# Nanobody variants against a bacterial DNA polymerase beta domain protein region

The target is a DNA polymerase beta domain protein region from bacteria.

Target sequence: MKPVDHIPEIVRRIVQVSNPVKIVLFGSHARNAAGPDSDLDLLVVLAHSDHPRQDSWRIRRALRRLLVSVDIVVATTEQVQRLAQTPGLIYRTALQEGTVLYERTG

Starting nanobody, numbered sequentially along the chain: EVQLVESGGRLVRTGGSLRLSCAASGSTDGIVLEGWFRQAPGKEREVVALIFHTNGTTWHADFVKGRFTISRDNAKNTVYLQMNSLKPEDTAVYYCAAVNGFENAVYWGQGTQVTVSS

Modelled complex:
């Protein structure tokens, strides 16, 4: 199975372990330019993050059993708002070109 | 819990069109993402198209781009897959799926068979 075929379970697991504000698919899969071996690029936006590396590790651990090649970028809502205006940053690219896979309501 | 029921699968000729429906019932307020998947004989299940509930954003796999369109009727809690220019390689069981964020669960329908004859 290709990485994109796992999107429902990927979304479920990320929501379970991190309760994000938003999950965005970006990169080659969002542009439909992915080869068969391309990683799935995900931006996970959290309301707050005291320990960003621990948050990233927790998310990657939750996805490990799927055996899916996934690149996870974690950001807070504040970082996204501040850094989305900076050209060349991965956050701006993800928000401009990406597909929103999950957004928390409320 | 969410129940998903697909319908509309049938035998069609190459070049034909078909619309699949996926009716959702139960705890549908928590659904954040829905999609269509397919599984052909001897192959693994693959994503066809996705739709995000909040803003209606859609994503389509390359192999169906320009031929299939996912859409949603919010009032009926129903997701559609419009399939045009059908080819024999589109023959598969088509499943709908939904992610419920409140229940932290993924739900699948039982599938509907689409067969495209030459």
């Amino acid at each position: 199975m290709k990485p994109v075929d796992h999107i429902p379970e990927i979304v479920r697991r990320i929501v379970q372990v991190s309760n994000p504000v938003k999950i965005v698919l970006f990169g080659s899969h969002a542009r439909n330019a992915a080869g068969p071996d391309s990683d799935l690029d995900l931006l996970v936006v959290l309301a707050h993050s005291d320990h960003p590396r621990q948050d990233s590790w927790r998310i990657r651990r939750a996805l490990r059993r799927l055996l899916v090649s996934v690149d996870i970028v974690v950001a807070t809502t504040e970082q996204v708002q501040r850094l989305a205006q900076t050209p060349g940053l991965i956050y701006r690219t993800a928000l401009q070109e990406g597909t929103v896979l999950y957004e928390r309501t409320g | 819990e969410v129940q998903l029921v697909e319908s509309g699968g049938r035998l069609v000729r190459t070049g034909g069109s078909l619309r699949l429906s996926c009716a959702a019932s139960g705890s549908t307020d928590g659904i954040v993402l829905e999609g269509w998947f397919r599984q052909a004989p001897g192959k693994e299940r693959e994503v066809v198209a996705l739709i995000f509930h909040t803003n209606g954003t859609t994503w389509h796999a390359d192999f169906v781009k320009g031929r299939f369109t996912i859409s949603r009727d919010n009032a009926k809690n129903t997701v559609y897959l419009q399939m045009n220019s059908l080819k024999p390689e589109d023959t598969a069981v088509y499943y709908c799926a939904a992610v419920n964020g409140f229940e932290n669960a993924v739900y699948w329908g039982q599938g509907t068979q689409v067969t495209v004859s030459s």

Every structure and outcome here is a computed prediction, and none rests on measured binding.

## Phenylalanine in place of Asn104

With phenylalanine in place of Asn104 in the binder's CDR3, the design scores far below its parent, the starting nanobody. The asparagine lies against Gln16 on a target helix, whereas the mutant cannot be placed reliably. A small amide may suit this polar neighbour better than a nonpolar ring. Asn104 stays.

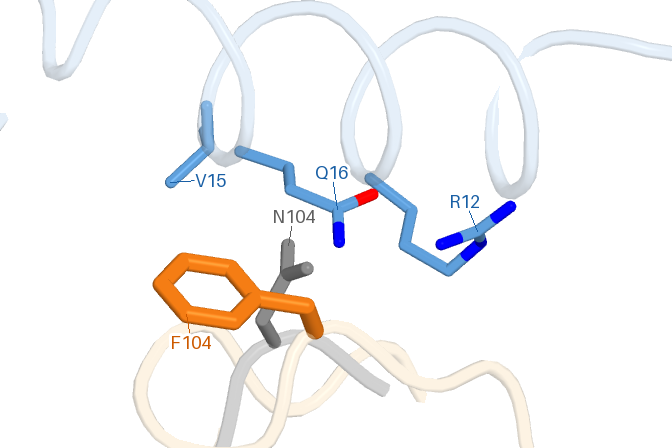
Phenylalanine in place of Asn104, with the old side chain gray, the new one orange, and target Arg12, Val15 and Gln16 blue. These views use one predicted model apiece and draw its polar contacts as dashes; the text counts only contacts that most of the models share.

## Methionine in place of Phe52, glutamate in place of Val106

Methionine at CDR2 position 52 and glutamate at CDR3 position 106 are expected to reduce affinity sharply. In the parent, Phe52 covers the target strand from Val100 to Glu103, and Val106 meets target Pro8 and Arg12. The mutant's pose is uncertain. Losing a flat ring against the strand may be costly, but the two effects cannot be separated, and neither mutation is kept.

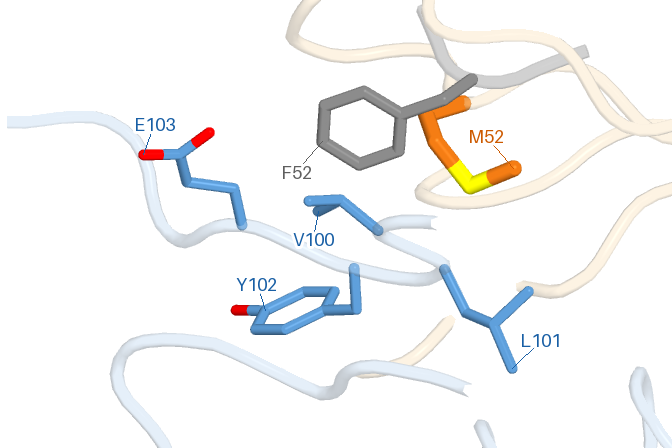
Methionine in place of Phe52, beside target Val100, Leu101, Tyr102 and Glu103.

## Isoleucine in place of Leu50, leucine in place of Thr54

The modelled interaction gets much weaker with isoleucine at 50 and leucine at 54, both in CDR2. The parent's Leu50 rests against target Ile7, while Thr54 only grazes target Glu103 and Thr105. No dependable pose emerges, so altered branching at 50 and a lost hydroxyl at 54 are only possible causes. The parent stands.

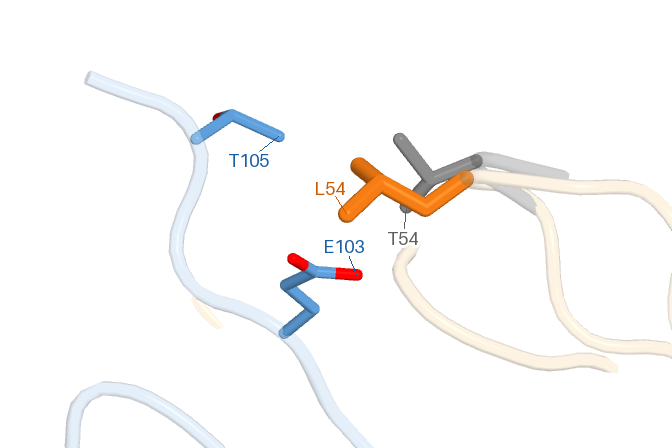
Leucine in place of Thr54, overlaid on the parent's pose near target Glu103 and Thr105.

## Threonine in place of Asn104

Threonine in place of Asn104 is predicted to be deleterious. The parent's contact with target Gln16 cannot be followed in the mutant, whose placement is unsure. Threonine is polar, but its short, branched side chain may not reach where the amide does. Asparagine is retained.

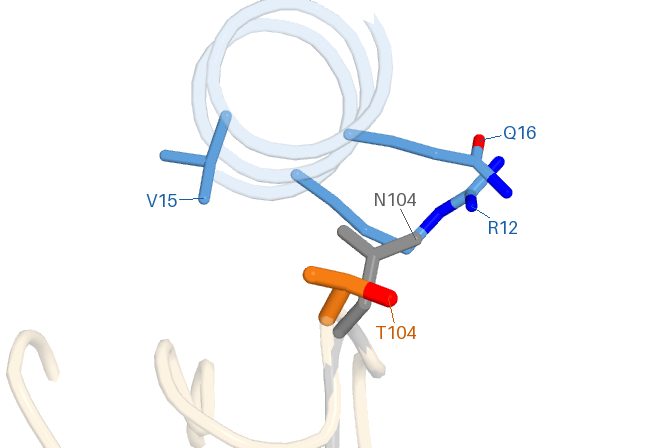
Threonine in place of Asn104, with target Arg12, Val15 and Gln16.

## Glycine in place of Val99, threonine in place of Gly101

A CDR3 carrying glycine at 99 and threonine at 101 is far inferior by the score. Binder Val99 touches target Pro8, while Gly101 has no consistent partner. The mutations remove a hydrophobic side chain and shift where the loop is flexible. Either could matter, but there is no trustworthy pose to consult, and both are dropped.

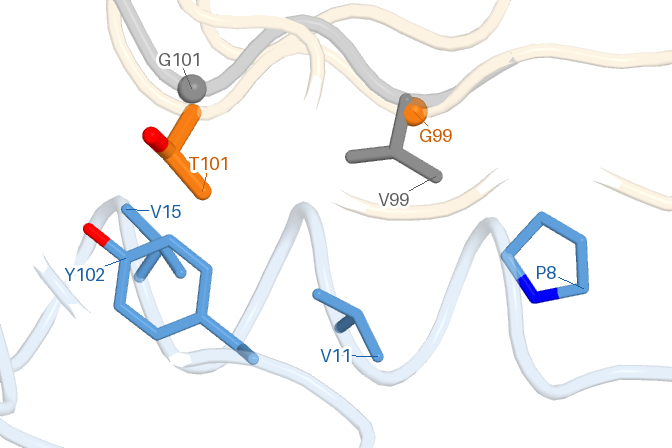
Threonine in place of Gly101 and glycine in place of Val99, overlaid on the parent's pose with target Pro8, Val11, Val15 and Tyr102.

## Glutamate in place of Asn104

Glutamate in place of Asn104 is expected to reduce affinity greatly. A longer, charged side chain replaces the neutral amide beside target Gln16, and the binding geometry becomes uncertain. Length, charge or the missing hydrogen-bond donor could be responsible. The parent is unchanged.

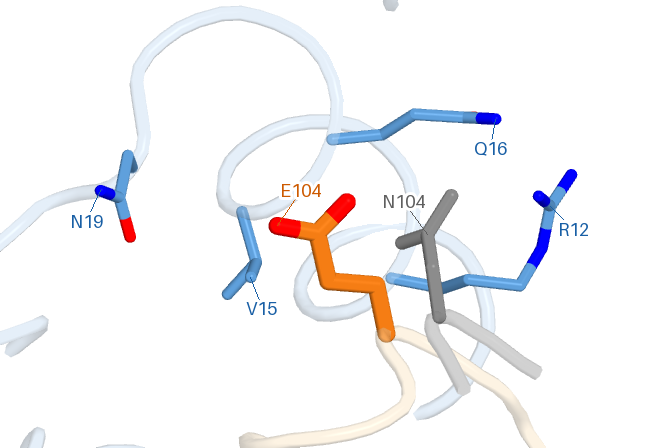
Glutamate in place of Asn104, with target Arg12, Val15, Gln16 and Asn19.

## Threonine in place of Leu50, methionine in place of Gly101

The design with threonine at 50 and methionine at 101 scores far below the parent and is set aside. Threonine offers less nonpolar surface than leucine for target Ile7, and methionine adds bulk where glycine makes no lasting contact. Without a reliable model of the complex, the cause remains open.

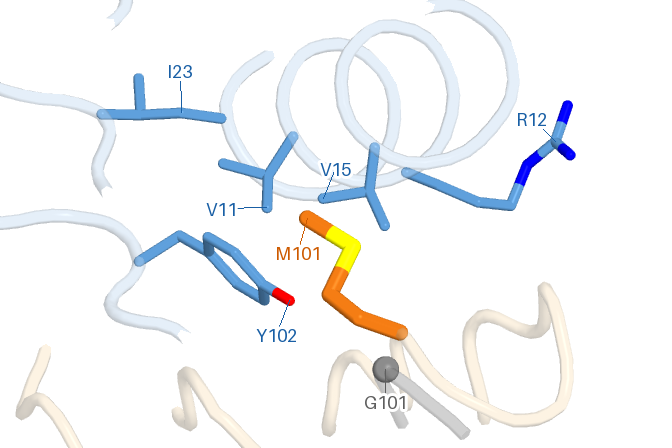
Methionine in place of Gly101, overlaid on the parent's pose near target Val11, Arg12, Val15, Ile23 and Tyr102.

## Alanine in place of Asn55, tyrosine in place of Trp59

Alanine at 55 and tyrosine at 59, both in CDR2, are expected to enhance affinity greatly. Asn55 has no stable partner, but Ala55 sits against target Val100. Tyr59 preserves the tryptophan's contact with target Val4 while giving up hydrogen bonds to target Asn32 and the backbone of target His29.

Elsewhere, binder Phe52 trades target Val100 for Ile7, and binder Val106 loses target Pro8. Binder Thr54 now hydrogen-bonds to the backbone of target Glu103 and touches Thr105. The smaller side chains may let CDR2 settle more closely against the target, although neither mutation can be credited alone. This design becomes the parent.

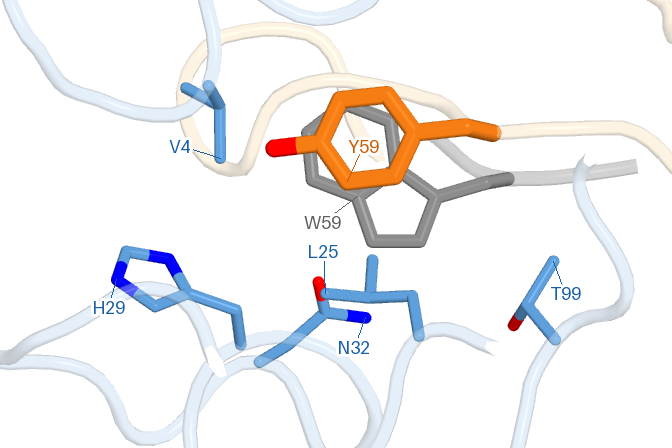
Tyrosine in place of Trp59, with target Val4, Leu25, His29, Asn32 and Thr99.

## Tryptophan in place of Tyr59, aspartate in place of Asn104

Restoring tryptophan at 59 while putting aspartate at 104 makes the modelled interaction weaker. Either ring at 59 contacts target Val4. In this parent, Asn104 lies against target Arg12 and Gln16 and hydrogen-bonds to both, with a further bond from its backbone to Arg12.

Asp104 keeps a bond to Gln16 and forms a salt bridge with Arg12, but the close packing disappears, and binder Val106 also loses Arg12. A new charge pair thus need not improve a design, though the tryptophan may share the blame. Neither mutation is kept.

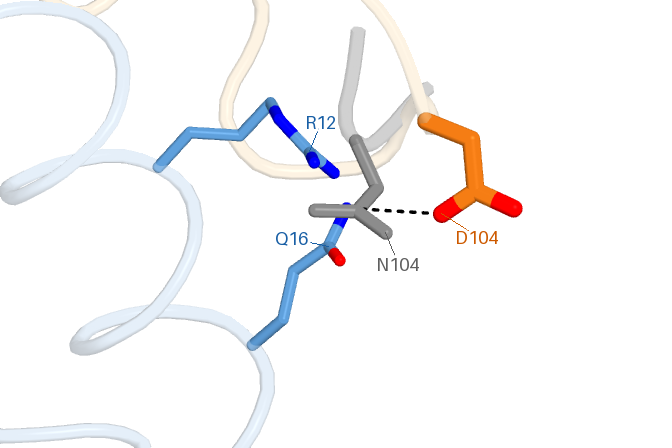
Aspartate in place of Asn104, with target Arg12 and Gln16.

## Glycine in place of Thr54, tryptophan in place of Tyr59, threonine in place of Asn104

Together, glycine at 54, tryptophan at 59 and threonine at 104 are predicted to be strongly deleterious. Gly54 gives up target Glu103 and Thr105. Thr104 retains its backbone bond to target Arg12 and still touches Gln16, but lacks the amide's hydrogen bonds. Binder Phe52 slips from target Ile7 back to Val100.

There are gains, including hydrogen bonds from Trp59 to the target His29 backbone and from the binder His60 backbone to target Asn32. These apparently fail to offset the losses, and the parent stays.

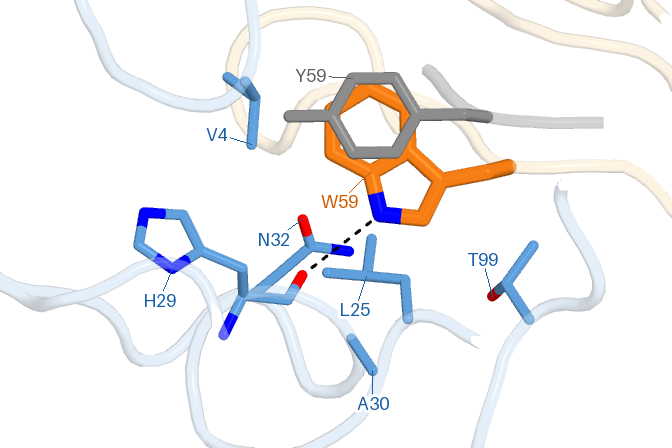
Tryptophan in place of Tyr59, with target Val4, Leu25, His29, Ala30, Asn32 and Thr99.

## Tyrosine in place of Phe52

Tyrosine in place of Phe52 is far inferior by the score. The parent's ring lies against target Ile7 and Leu101, and the mutant has no well-defined pose. Only a hydroxyl is added, which suggests that this hydrophobic site lacks either room or a hydrogen-bond partner for it. Phe52 remains.

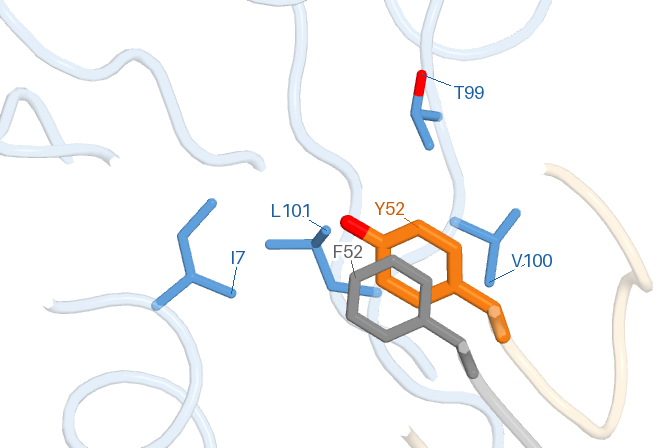
Tyrosine in place of Phe52, with target Ile7, Thr99, Val100 and Leu101.

## Isoleucine in place of Leu33, valine in place of Leu50, glutamine in place of Phe52

The modelled interaction gets much weaker with isoleucine at CDR1 position 33, valine at 50 and glutamine at 52. Ile33 keeps target Val11 and Val50 keeps target Ile7, but both lose Pro8. Gln52 leaves Ile7 and lies along target Leu101 to Glu103, bonding to the Glu103 backbone. Binder Thr54 loses its own bond there, and Ala55 loses target Val100. Thinner hydrophobic packing on the helix is a plausible cause, despite some new contacts elsewhere. All three mutations are discarded.

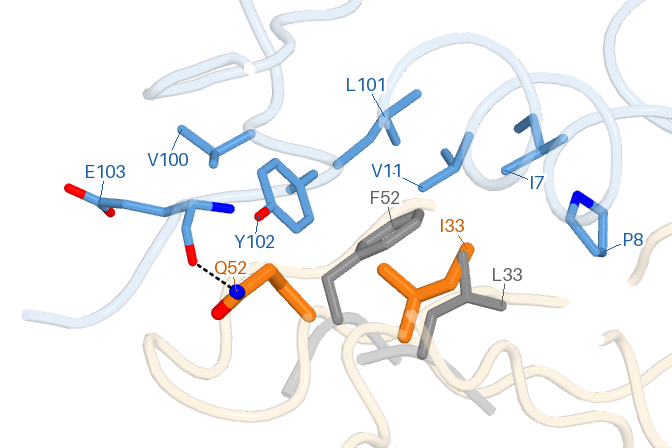
Glutamine in place of Phe52 and isoleucine in place of Leu33, with target Ile7, Pro8, Val11 and Val100 to Glu103.

## Isoleucine in place of Gly101, tyrosine in place of Asn104, glutamate in place of Val106

With isoleucine at 101, tyrosine at 104 and glutamate at 106, the design scores above the parent. Ile101 reaches target Val15 and Tyr102, which the glycine does not engage. Tyr104 leans on target Val15 and Gln16 but forfeits the asparagine's hydrogen bonds.

Where Val106 simply touches target Arg12, Glu106 forms a salt bridge. It also contacts target Glu9 and bonds to its backbone, although this brings two negative charges close. The added hydrophobic contact and salt bridge may outweigh the costs. All three mutations pass into the new parent.

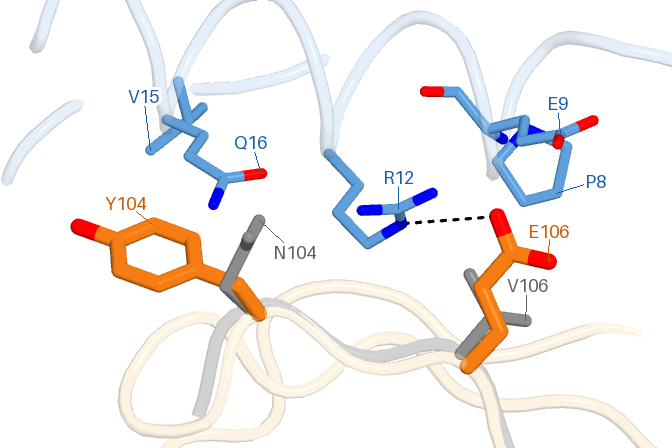
Tyrosine in place of Asn104 and glutamate in place of Val106, with target Pro8, Glu9, Arg12, Val15 and Gln16.

## Asparagine in place of Tyr104

Returning asparagine to position 104 is predicted to be beneficial. It gives up the ring's contact with target Val15, stays against Gln16, and recovers hydrogen bonds to Arg12 and Gln16. This single mutation suggests that the amide's bonds are worth more than aromatic bulk, and that the preceding gain comes from Ile101, Glu106 or both. The design becomes the parent.

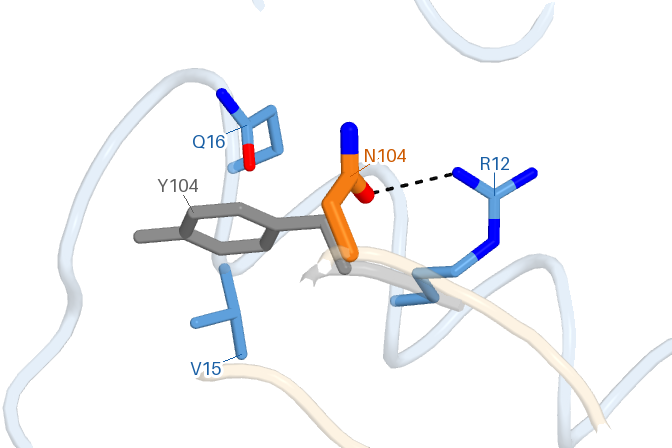
Asparagine in place of Tyr104, with target Arg12, Val15 and Gln16.

## Asparagine in place of Thr54

Asparagine in place of Thr54 is predicted to be about neutral. Both residues bond to the backbone of target Glu103 and touch Thr105, and asparagine's extra packing against Glu103 brings no clear advantage. A small hydrogen-bond donor seems sufficient. The parent keeps Thr54.

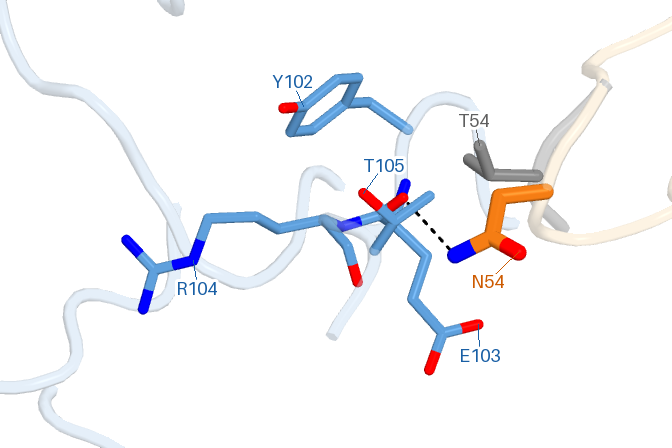
Asparagine in place of Thr54, with target Tyr102, Glu103, Arg104 and Thr105.

## Tyrosine in place of Thr57, aspartate in place of Tyr59

Tyrosine at 57 and aspartate at 59 in CDR2 are expected to reduce affinity severely. In the parent, Thr57 bonds to the backbone of target Val100, and Tyr59 covers target Val4 and Leu25. The mutant cannot be positioned with confidence, but a bulky ring might disrupt that bond, and a carboxylate is a poor match for aliphatic neighbours. Neither is carried forward.

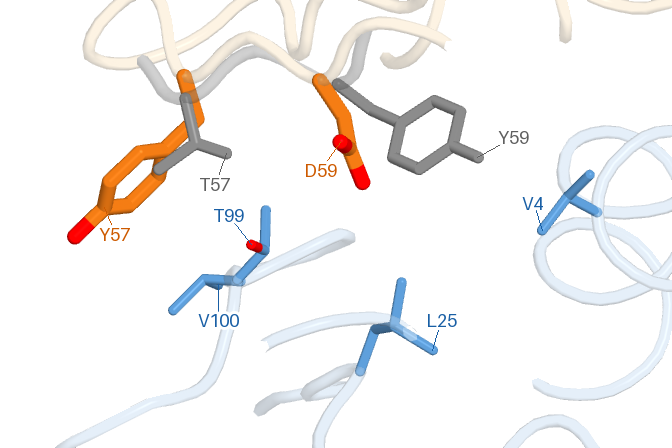
Tyrosine in place of Thr57 and aspartate in place of Tyr59, overlaid on the parent's pose with target Val4, Leu25, Thr99 and Val100.

## Tyrosine in place of Leu50, isoleucine in place of Val99, leucine in place of Glu106

Combining tyrosine at 50, isoleucine at 99 and leucine at 106 gives a design that scores far below the parent. Binder Leu50 fits against target Ile7 and Pro8, and Val99 against Pro8 and Arg12, so larger residues may crowd the helix. Leucine also cannot replace Glu106's salt bridge to Arg12. The mutant's pose is too uncertain to distinguish these explanations, and the parent is retained.

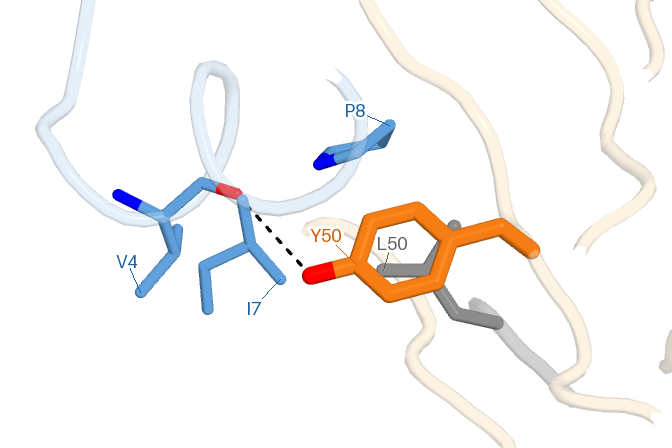
Tyrosine in place of Leu50, with target Val4, Ile7 and Pro8.

## The resulting design and what the target wants

The best design overall has this sequence: EVQLVESGGRLVRTGGSLRLSCAASGSTDGIVLEGWFRQAPGKEREVVALIFHTAGTTYHADFVKGRFTISRDNAKNTVYLQMNSLKPEDTAVYYCAAVNIFENAEYWGQGTQVTVSS

It carries alanine in place of Asn55, tyrosine in place of Trp59, isoleucine in place of Gly101 and glutamate in place of Val106. It is far superior to the start by the score, and its interface is predicted with confidence.

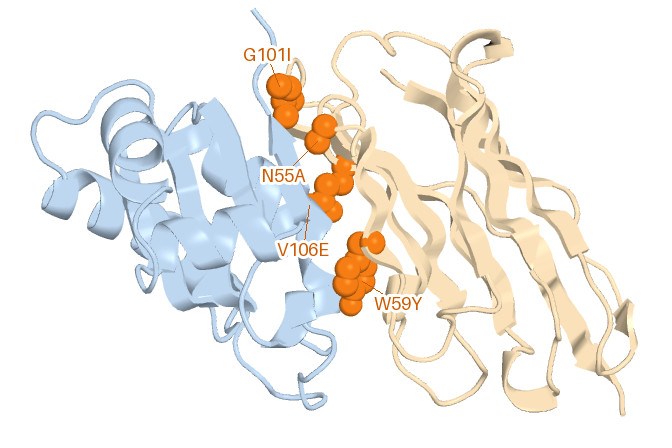
The whole final complex, with the target pale blue, the binder pale orange, and side chains that differ from the start as orange spheres.

The predictions favor a closely fitted hydrophobic centre. Binder Leu33, Leu50, Phe52 and Val99 cover the target helix around Ile7, Pro8 and Val11, supported by framework Phe37 and Val47, which are not varied here. Small Ala55 meets target Val100, aromatic Tyr59 meets Val4 and Leu25, and aliphatic Ile101 meets Val15 and Tyr102.

Around this centre, they favor specific polar groups: a small donor at binder position 54 and threonine at 57 for the target strand's backbone, asparagine at 104 for target Arg12 and Gln16, and glutamate at 106 for Arg12. Single mutations directly support Phe52 and Asn104, whereas the four changes from the start are supported only in combination.

The predictions disfavor a hydroxyl on the ring at 52 and aromatic, acidic or branched replacements at 104. Designs that replace Leu50 or Val99, strip the side chain from 54 or put a charge at 59 also score poorly, though always alongside other mutations.